# Designing an antibody against a DUF4926 domain

The starting design is an antibody Fv that sits across a strand surface and the neighboring loops of its target, a DUF4926 domain-containing protein from Oxalobacteraceae.

Target: MKFEQYDVVRLKGLHMQVRDHADEFNLRLPVAGDVATIVEVYSKPPGYVLECSDRTGITQWLIAFGPDDVELELVE

Starting design: VH: QVQLQQSGAELVKPGASVKLSCKASGYTFTSYYINWVRQRPEQGLEWIGWINPGSGGTQYNEKFKGKATLTTDTSSSTAYMQLSRLTSEDSAVYFCAREERFGLFIYWGQGTLVTVSA VL: DIVMTQSPATLSVTPGDRVSLSCRASQSIGMSLHWYQQKSHESPRLLIKYATYLASGIPSRFSGSGSGSDFTLSINSVEPEDVGVYYCQNYSDGLVTFGAGTKLELK

Backbone model:
Amino acid sequence: MKFEQYDVVRLKGLHMQVRDHADEFNLRLPVAGDVATIVEVYSKPPGYVLECSDRTGITQWLIAFGPDDVELELVE
Amino acid sequence: QVQLQQSGAELVKPGASVKLSCKASGYTFTSYYINWVRQRPEQGLEWIGWINPGSGGTQYNEKFKGKATLTTDTSSSTAYMQLSRLTSEDSAVYFCAREERFGLFIYWGQGTLVTVSA
Amino acid sequence: DIVMTQSPATLSVTPGDRVSLSCRASQSIGMSLHWYQQKSHESPRLLIKYATYLASGIPSRFSGSGSGSDFTLSINSVEPEDVGVYYCQNYSDGLVTFGAGTKLELK
């Protein structure tokens, strides 16, 4: 199954080293269980840009993932 | 602390080749592509190509195929660009930049000036 | 090949002005557009990622808008240190394309 732009997804698994993304551009690292919105979808090579915001709309992280970097499930 | 330290200025003659370096530190070198960008005097930015240090894979702007050759040395965390058969049109500042997946550039080297003069 | 067209080529402003810089893609690129600032004798600096997301450490007077093929970088009150050249940049299918740039200068 593939996901589309603006789908809301949950991170079921995280299969990459994300500590290299922990810089001034993200407030915290992604963790399994996070709910994110797909901002962009790439096909060549395949991948997703995901954005996770807190309850007040403040972006916690915005990171691009390859297809094997993360396991996603659609949230209703 | 991510840093990209580029080699010093080059003064070279037409027809020669030059090999520029971009030494990375503060991160896992093989986890990020290195891109190279040219800026001629009073001109905009021109993308040259990228290299994946983990695999050695490359992609070039068609304009630079045959002119630029990208390589890496993972033991020294250094990316290289060789420019061949130099002409005055190759006189420029050359930047390296670390690619944050899908063509986003946060960390840049300071640039290397190449001057091609008879 | 995707062409990125920036306008105007040069923009002369007075500190405090609200300004807008245009970047147009020759085809739809979604949100795969980034904005950079380059000051004289410096490396480019990321300002806006994915069309609308302000990069860390960038003053809030900068903002980005647009999606698809028509994008705008806005500075709501220009400061003297904002002098420089502003580039938009797209990524598509492993290829990187920069616009020609908009030079921002003081009157």

Numbering runs sequentially along each chain, not by an antibody scheme. The light chain covers target V39, E40, Y42, V49 and L62, while CDR-H3 reaches Y42, A64 and D69, and CDR-H1 meets D20. All structures and effects here are computed predictions, not measurements. Each variant is built on and compared with the baseline, the best design so far.

## CDR-H3 and the surface around target Y42

Under heavy-chain E100H, the predicted affinity does not move. The CDR-H3 glutamate lies near a like charge, target D23, whereas histidine packs against and hydrogen-bonds to target H21 and E24. That looks favorable, but heavy-chain Y32 loses its hydrogen bond to target D20, which may offset the gain. The baseline stays.

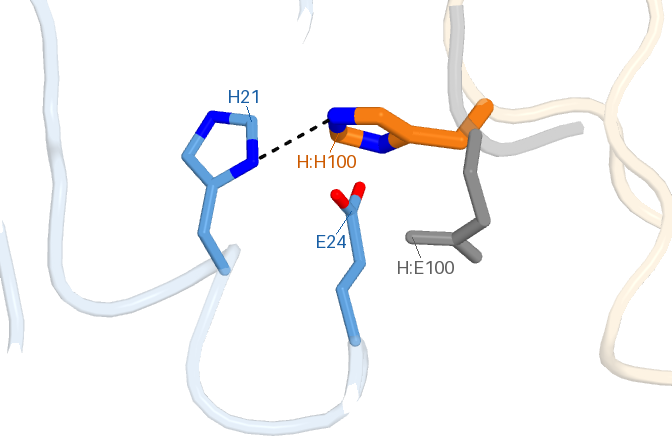
Heavy-chain E100H beside target H21 and E24, with the old side chain gray, the new one orange and target residues blue. Dashes in these pictures mark polar contacts in a single prediction; the text goes by what most predictions agree on, which may be fewer bonds.

In this binder, heavy-chain R101F/F102M sharply reduces predicted binding. In the baseline's CDR-H3, R101 forms a salt bridge with target D69, and F102 lies against target Y42, P45, G47 and A64. The variant has no reliable pose and is dropped. Losing the charge, the ring at 102 or both could be responsible.

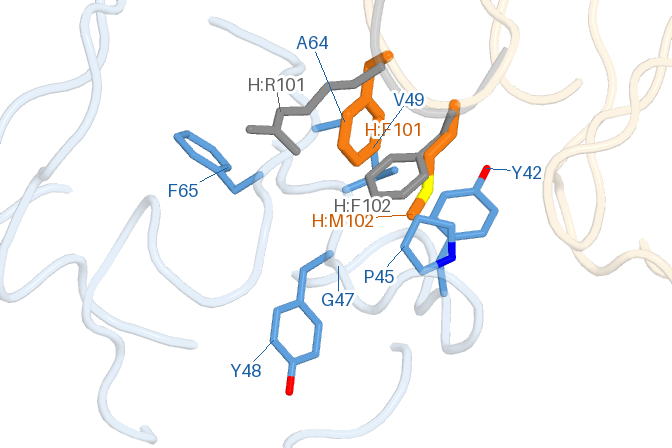
Heavy-chain R101F/F102M laid onto the baseline pose, near target Y42, P45 and A64.

The light-chain Y91R variant's predicted binding underperforms the baseline. This CDR-L3 tyrosine rests against target Y42, and a flexible, charged arginine is probably a poor substitute for its ring. The model cannot place the variant with confidence, and tyrosine stays.

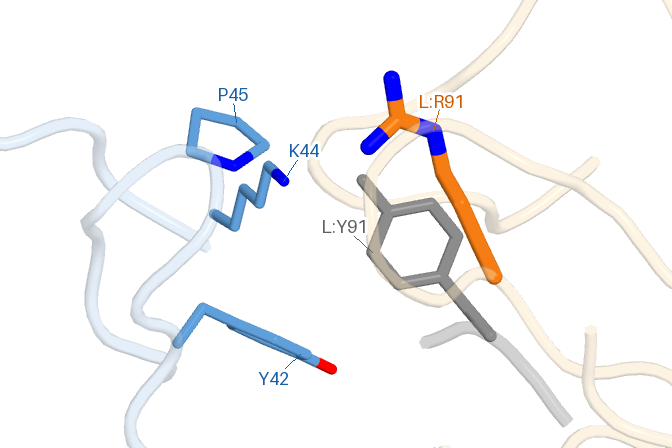
Light-chain Y91R near target Y42, K44 and P45.

## CDR-H1 and target D20

Under heavy-chain Y32A, the computed affinity holds steady. Tyrosine packs against target D20 and hydrogen-bonds to its backbone, while alanine makes no lasting contact. The tyrosine therefore seems to contribute little overall, and the baseline is unchanged.

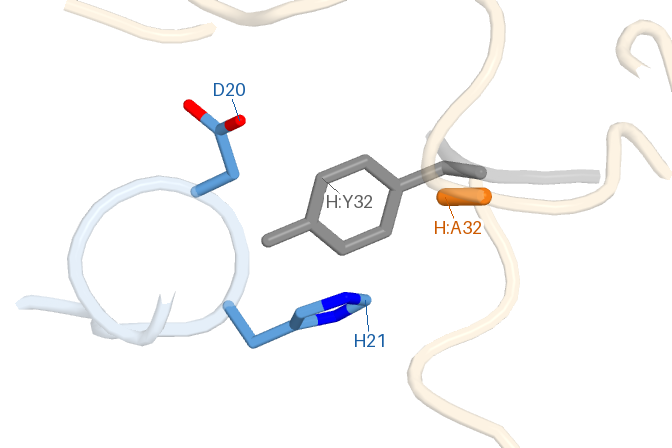
Heavy-chain Y32A near target D20 and H21.

Heavy-chain Y32H boosts predicted binding and enters the baseline. The smaller polar ring keeps the hydrogen bond to the target D20 backbone. Elsewhere, heavy-chain R101 gains a hydrogen bond to the target A64 backbone, and light-chain Y50 and Y53 reach target V39 and F25, respectively. Since tyrosine also bonds to D20, the benefit may come from how histidine lets the wider interface settle.

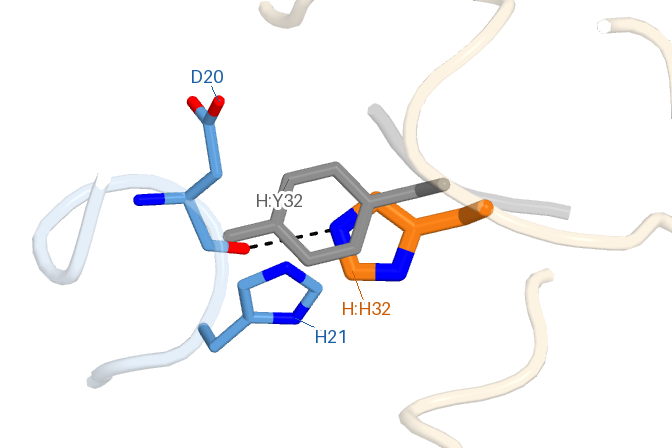
Heavy-chain Y32H near target D20 and H21.

## The target's strands and adjoining loops

The heavy-chain T28I/F102N variant's modelled binding falls far short of the baseline. T28, in CDR-H1, has no stable target contact, whereas F102 fills the patch around target Y42 and P45. No dependable pose emerges, and neither edit is kept. Replacing the ring with a small polar amide is the likelier cause, although the pairing prevents proof.

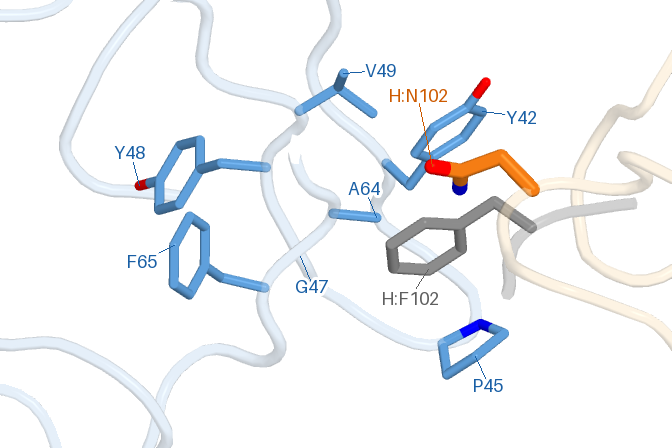
Heavy-chain F102N laid onto the baseline pose, near target Y42, P45 and A64.

Under light-chain D93F, the predicted affinity drops steeply. The CDR-L3 aspartate packs against target K44, where a negative charge is plausibly welcome even without a salt bridge. Phenylalanine removes that charge and adds bulk. The variant's placement is uncertain, and aspartate stays.

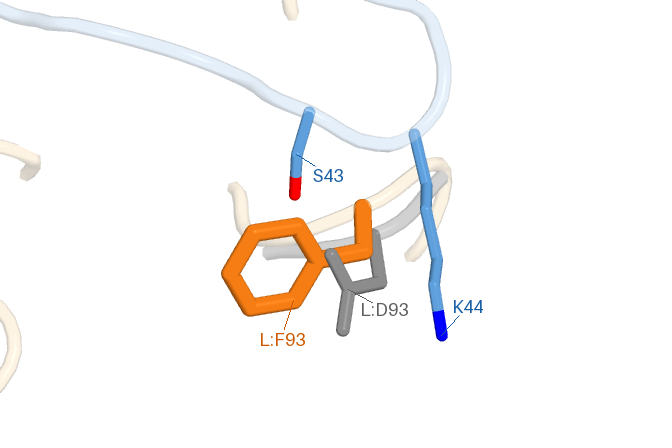
Light-chain D93F laid onto the baseline pose, near target S43 and K44.

Light-chain Y91Q reduces predicted binding and is discarded. Glutamine only grazes target Y42, and light-chain G94 loses its backbone hydrogen bond with target K44. Together with the arginine result, this suggests that the ring at 91 both covers Y42 and helps position CDR-L3.

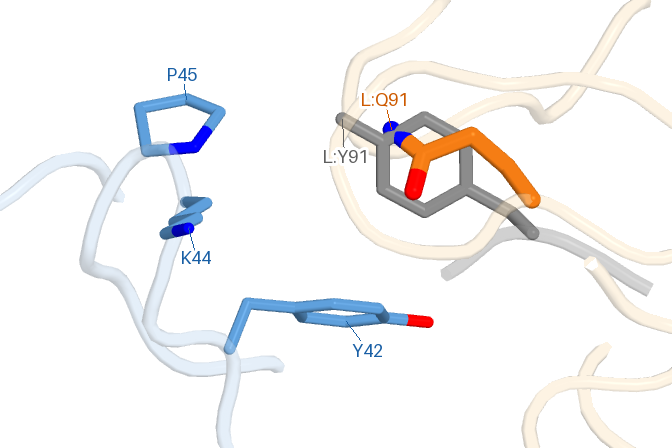
Light-chain Y91Q near target Y42, K44 and P45.

The light-chain Y53N variant's predicted binding parallels the baseline. The CDR-L2 tyrosine spans target F25, V39, E51 and L62, but asparagine retains only L62. Heavy-chain contacts also shift, with H32 and R101 losing their hydrogen bonds to the target backbone and E100 and R101 gaining packing. The contacts do not readily explain this tolerance, and tyrosine remains.

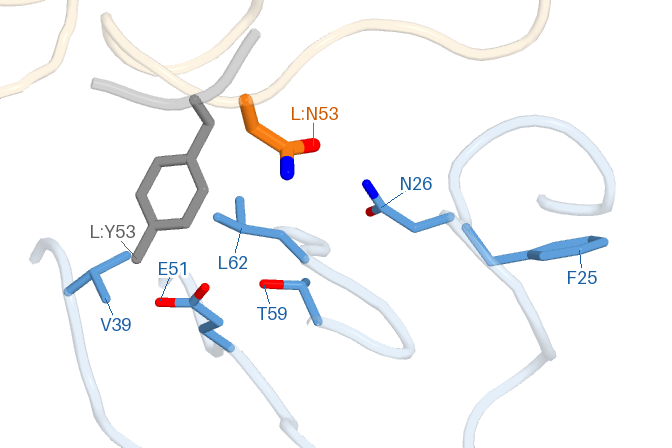
Light-chain Y53N near target F25, V39, E51 and L62.

Under heavy-chain F102W with light-chain M31D, the computed affinity moves far downward. No convincing pose is found, and both edits are left behind. Tryptophan may be too large for the patch that F102 occupies. In CDR-L1, M31 packs against target Y6 and V39 and bonds through its backbone to E40, so aspartate would trade that packing for a like charge near E40. Either edit could account for the loss.

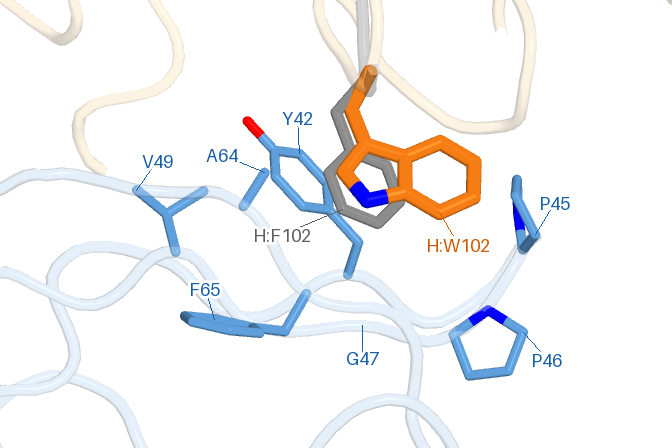
Heavy-chain F102W laid onto the baseline pose, near target Y42, P45, P46 and A64.

Light-chain G94Y strengthens predicted binding and is carried forward. Glycine offers only a backbone hydrogen bond with target K44. Tyrosine preserves it and lays a ring against target K44 and P45, while light-chain Y91 also reaches P45. Aromatic rings suit proline and the hydrocarbon stem of lysine, and this packing apparently outweighs a lost hydrogen bond from light-chain S32 to target E40.

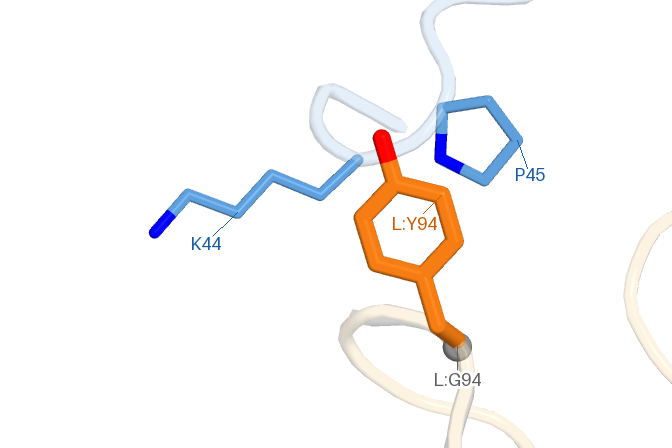
Light-chain G94Y beside target K44 and P45.

The light-chain M31R/A51V variant's predicted binding outperforms the baseline, and both edits are adopted. Arginine keeps the backbone hydrogen bond to target E40 and the packing on V39, and it reaches Y6, which methionine does not in the preceding design. Its positive charge may also suit this acidic surface. Position 51, in CDR-L2, makes no steady target contact with either side chain, but valine could act indirectly, so the credit belongs to the pair.

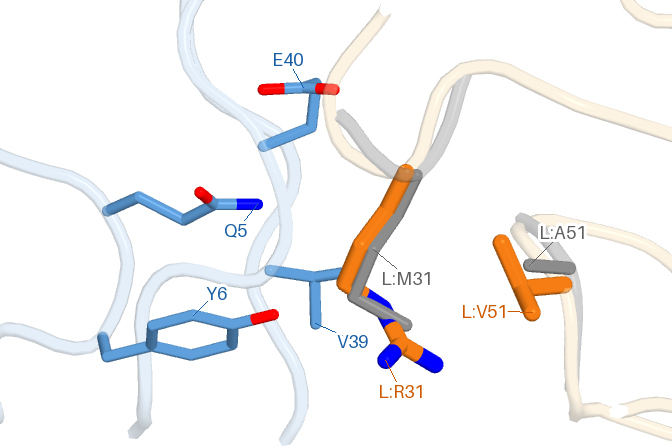
Light-chain M31R/A51V near target Q5, Y6, V39 and E40.

## CDR-H3 and the interface margins

Under heavy-chain R101W, the predicted affinity moves downward. Arginine packs against target A64 and F65, hydrogen-bonds to the A64 backbone and pairs with D69. Tryptophan instead lies against target H21, A22, I63 and A64. That packing apparently cannot replace the polar interactions, and arginine stays.

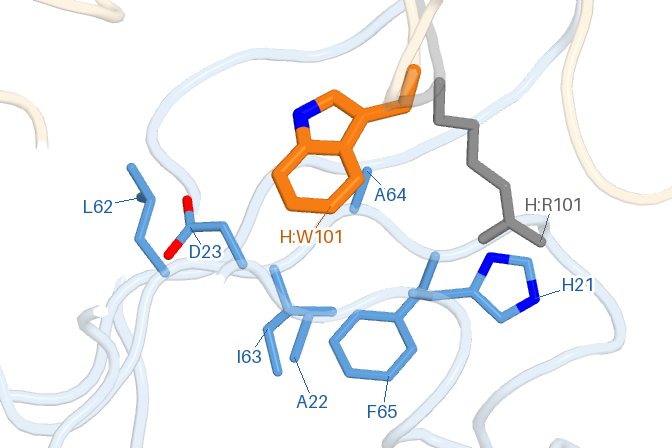
Heavy-chain R101W near target H21, A22, I63 and A64.

Heavy-chain G57Q does not appreciably alter predicted binding. Neither side of this CDR-H2 swap makes a stable target contact, which probably explains the indifference. Light-chain Y53 gains a hydrogen bond to target E51 without evident benefit, and the edit is not kept.

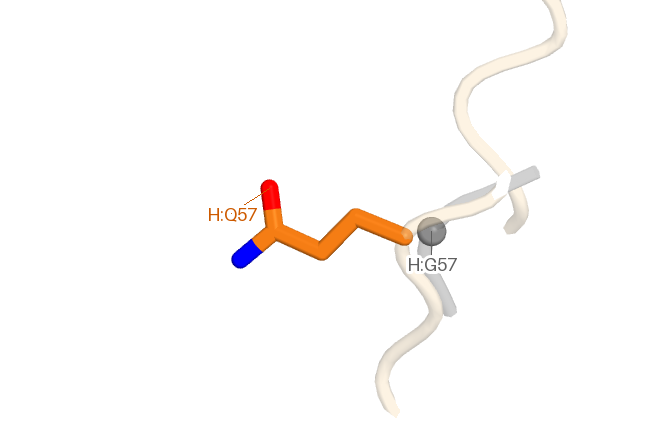
Heavy-chain G57Q, with no target residue close enough to draw.

The light-chain S92R variant's modelled binding roughly matches the baseline. Although its CDR-L3 neighbors touch the target, neither serine nor arginine at 92 does so consistently. Light-chain Y91 loses contact with target P45 at no clear cost, and serine remains.

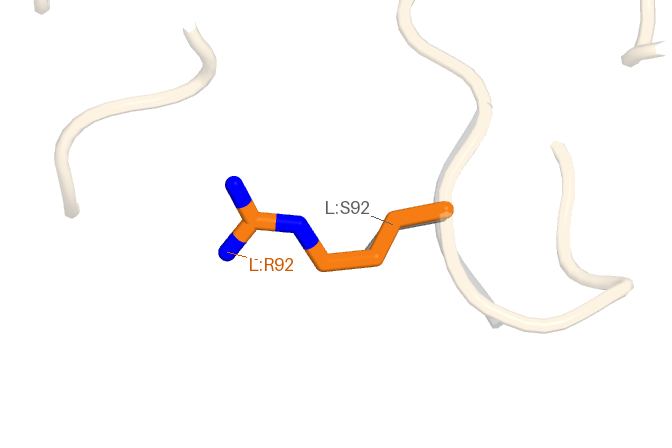
Light-chain S92R, with no target residue close enough to draw.

## What the target wants

The best design carries heavy-chain Y32H and light-chain M31R/A51V/G94Y. It has a confidently modelled interface and is predicted to bind far better than the start.

Final design: VH: QVQLQQSGAELVKPGASVKLSCKASGYTFTSHYINWVRQRPEQGLEWIGWINPGSGGTQYNEKFKGKATLTTDTSSSTAYMQLSRLTSEDSAVYFCAREERFGLFIYWGQGTLVTVSA VL: DIVMTQSPATLSVTPGDRVSLSCRASQSIGRSLHWYQQKSHESPRLLIKYVTYLASGIPSRFSGSGSGSDFTLSINSVEPEDVGVYYCQNYSDYLVTFGAGTKLELK

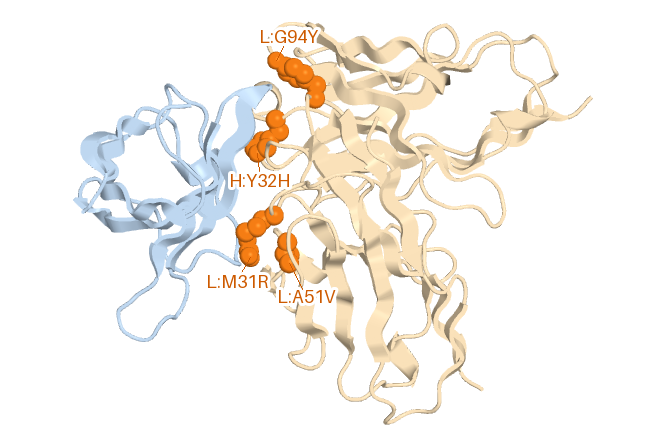
The final complex, with the target pale blue, the binder pale orange and side chains that differ from the start as orange spheres.

The predictions favor aromatic cover over target Y42, K44 and P45, supplied by light-chain Y91 and Y94 and heavy-chain F102, although F102 is only ever edited alongside another position. Around that core, they favor arginine at heavy-chain 101 for target D69, aspartate at light-chain 93 beside target K44, and histidine at heavy-chain 32 against the target D20 backbone. Light-chain R31, near target Y6 and E40, is favored in combination with V51.

They argue against replacing the light-chain 91 ring with arginine or glutamine, or trading the charges at heavy-chain 101 and light-chain 93 for aromatic bulk. Heavy-chain 57 and 100 and light-chain 53 and 92 accept the edits tried, but with no predicted gain.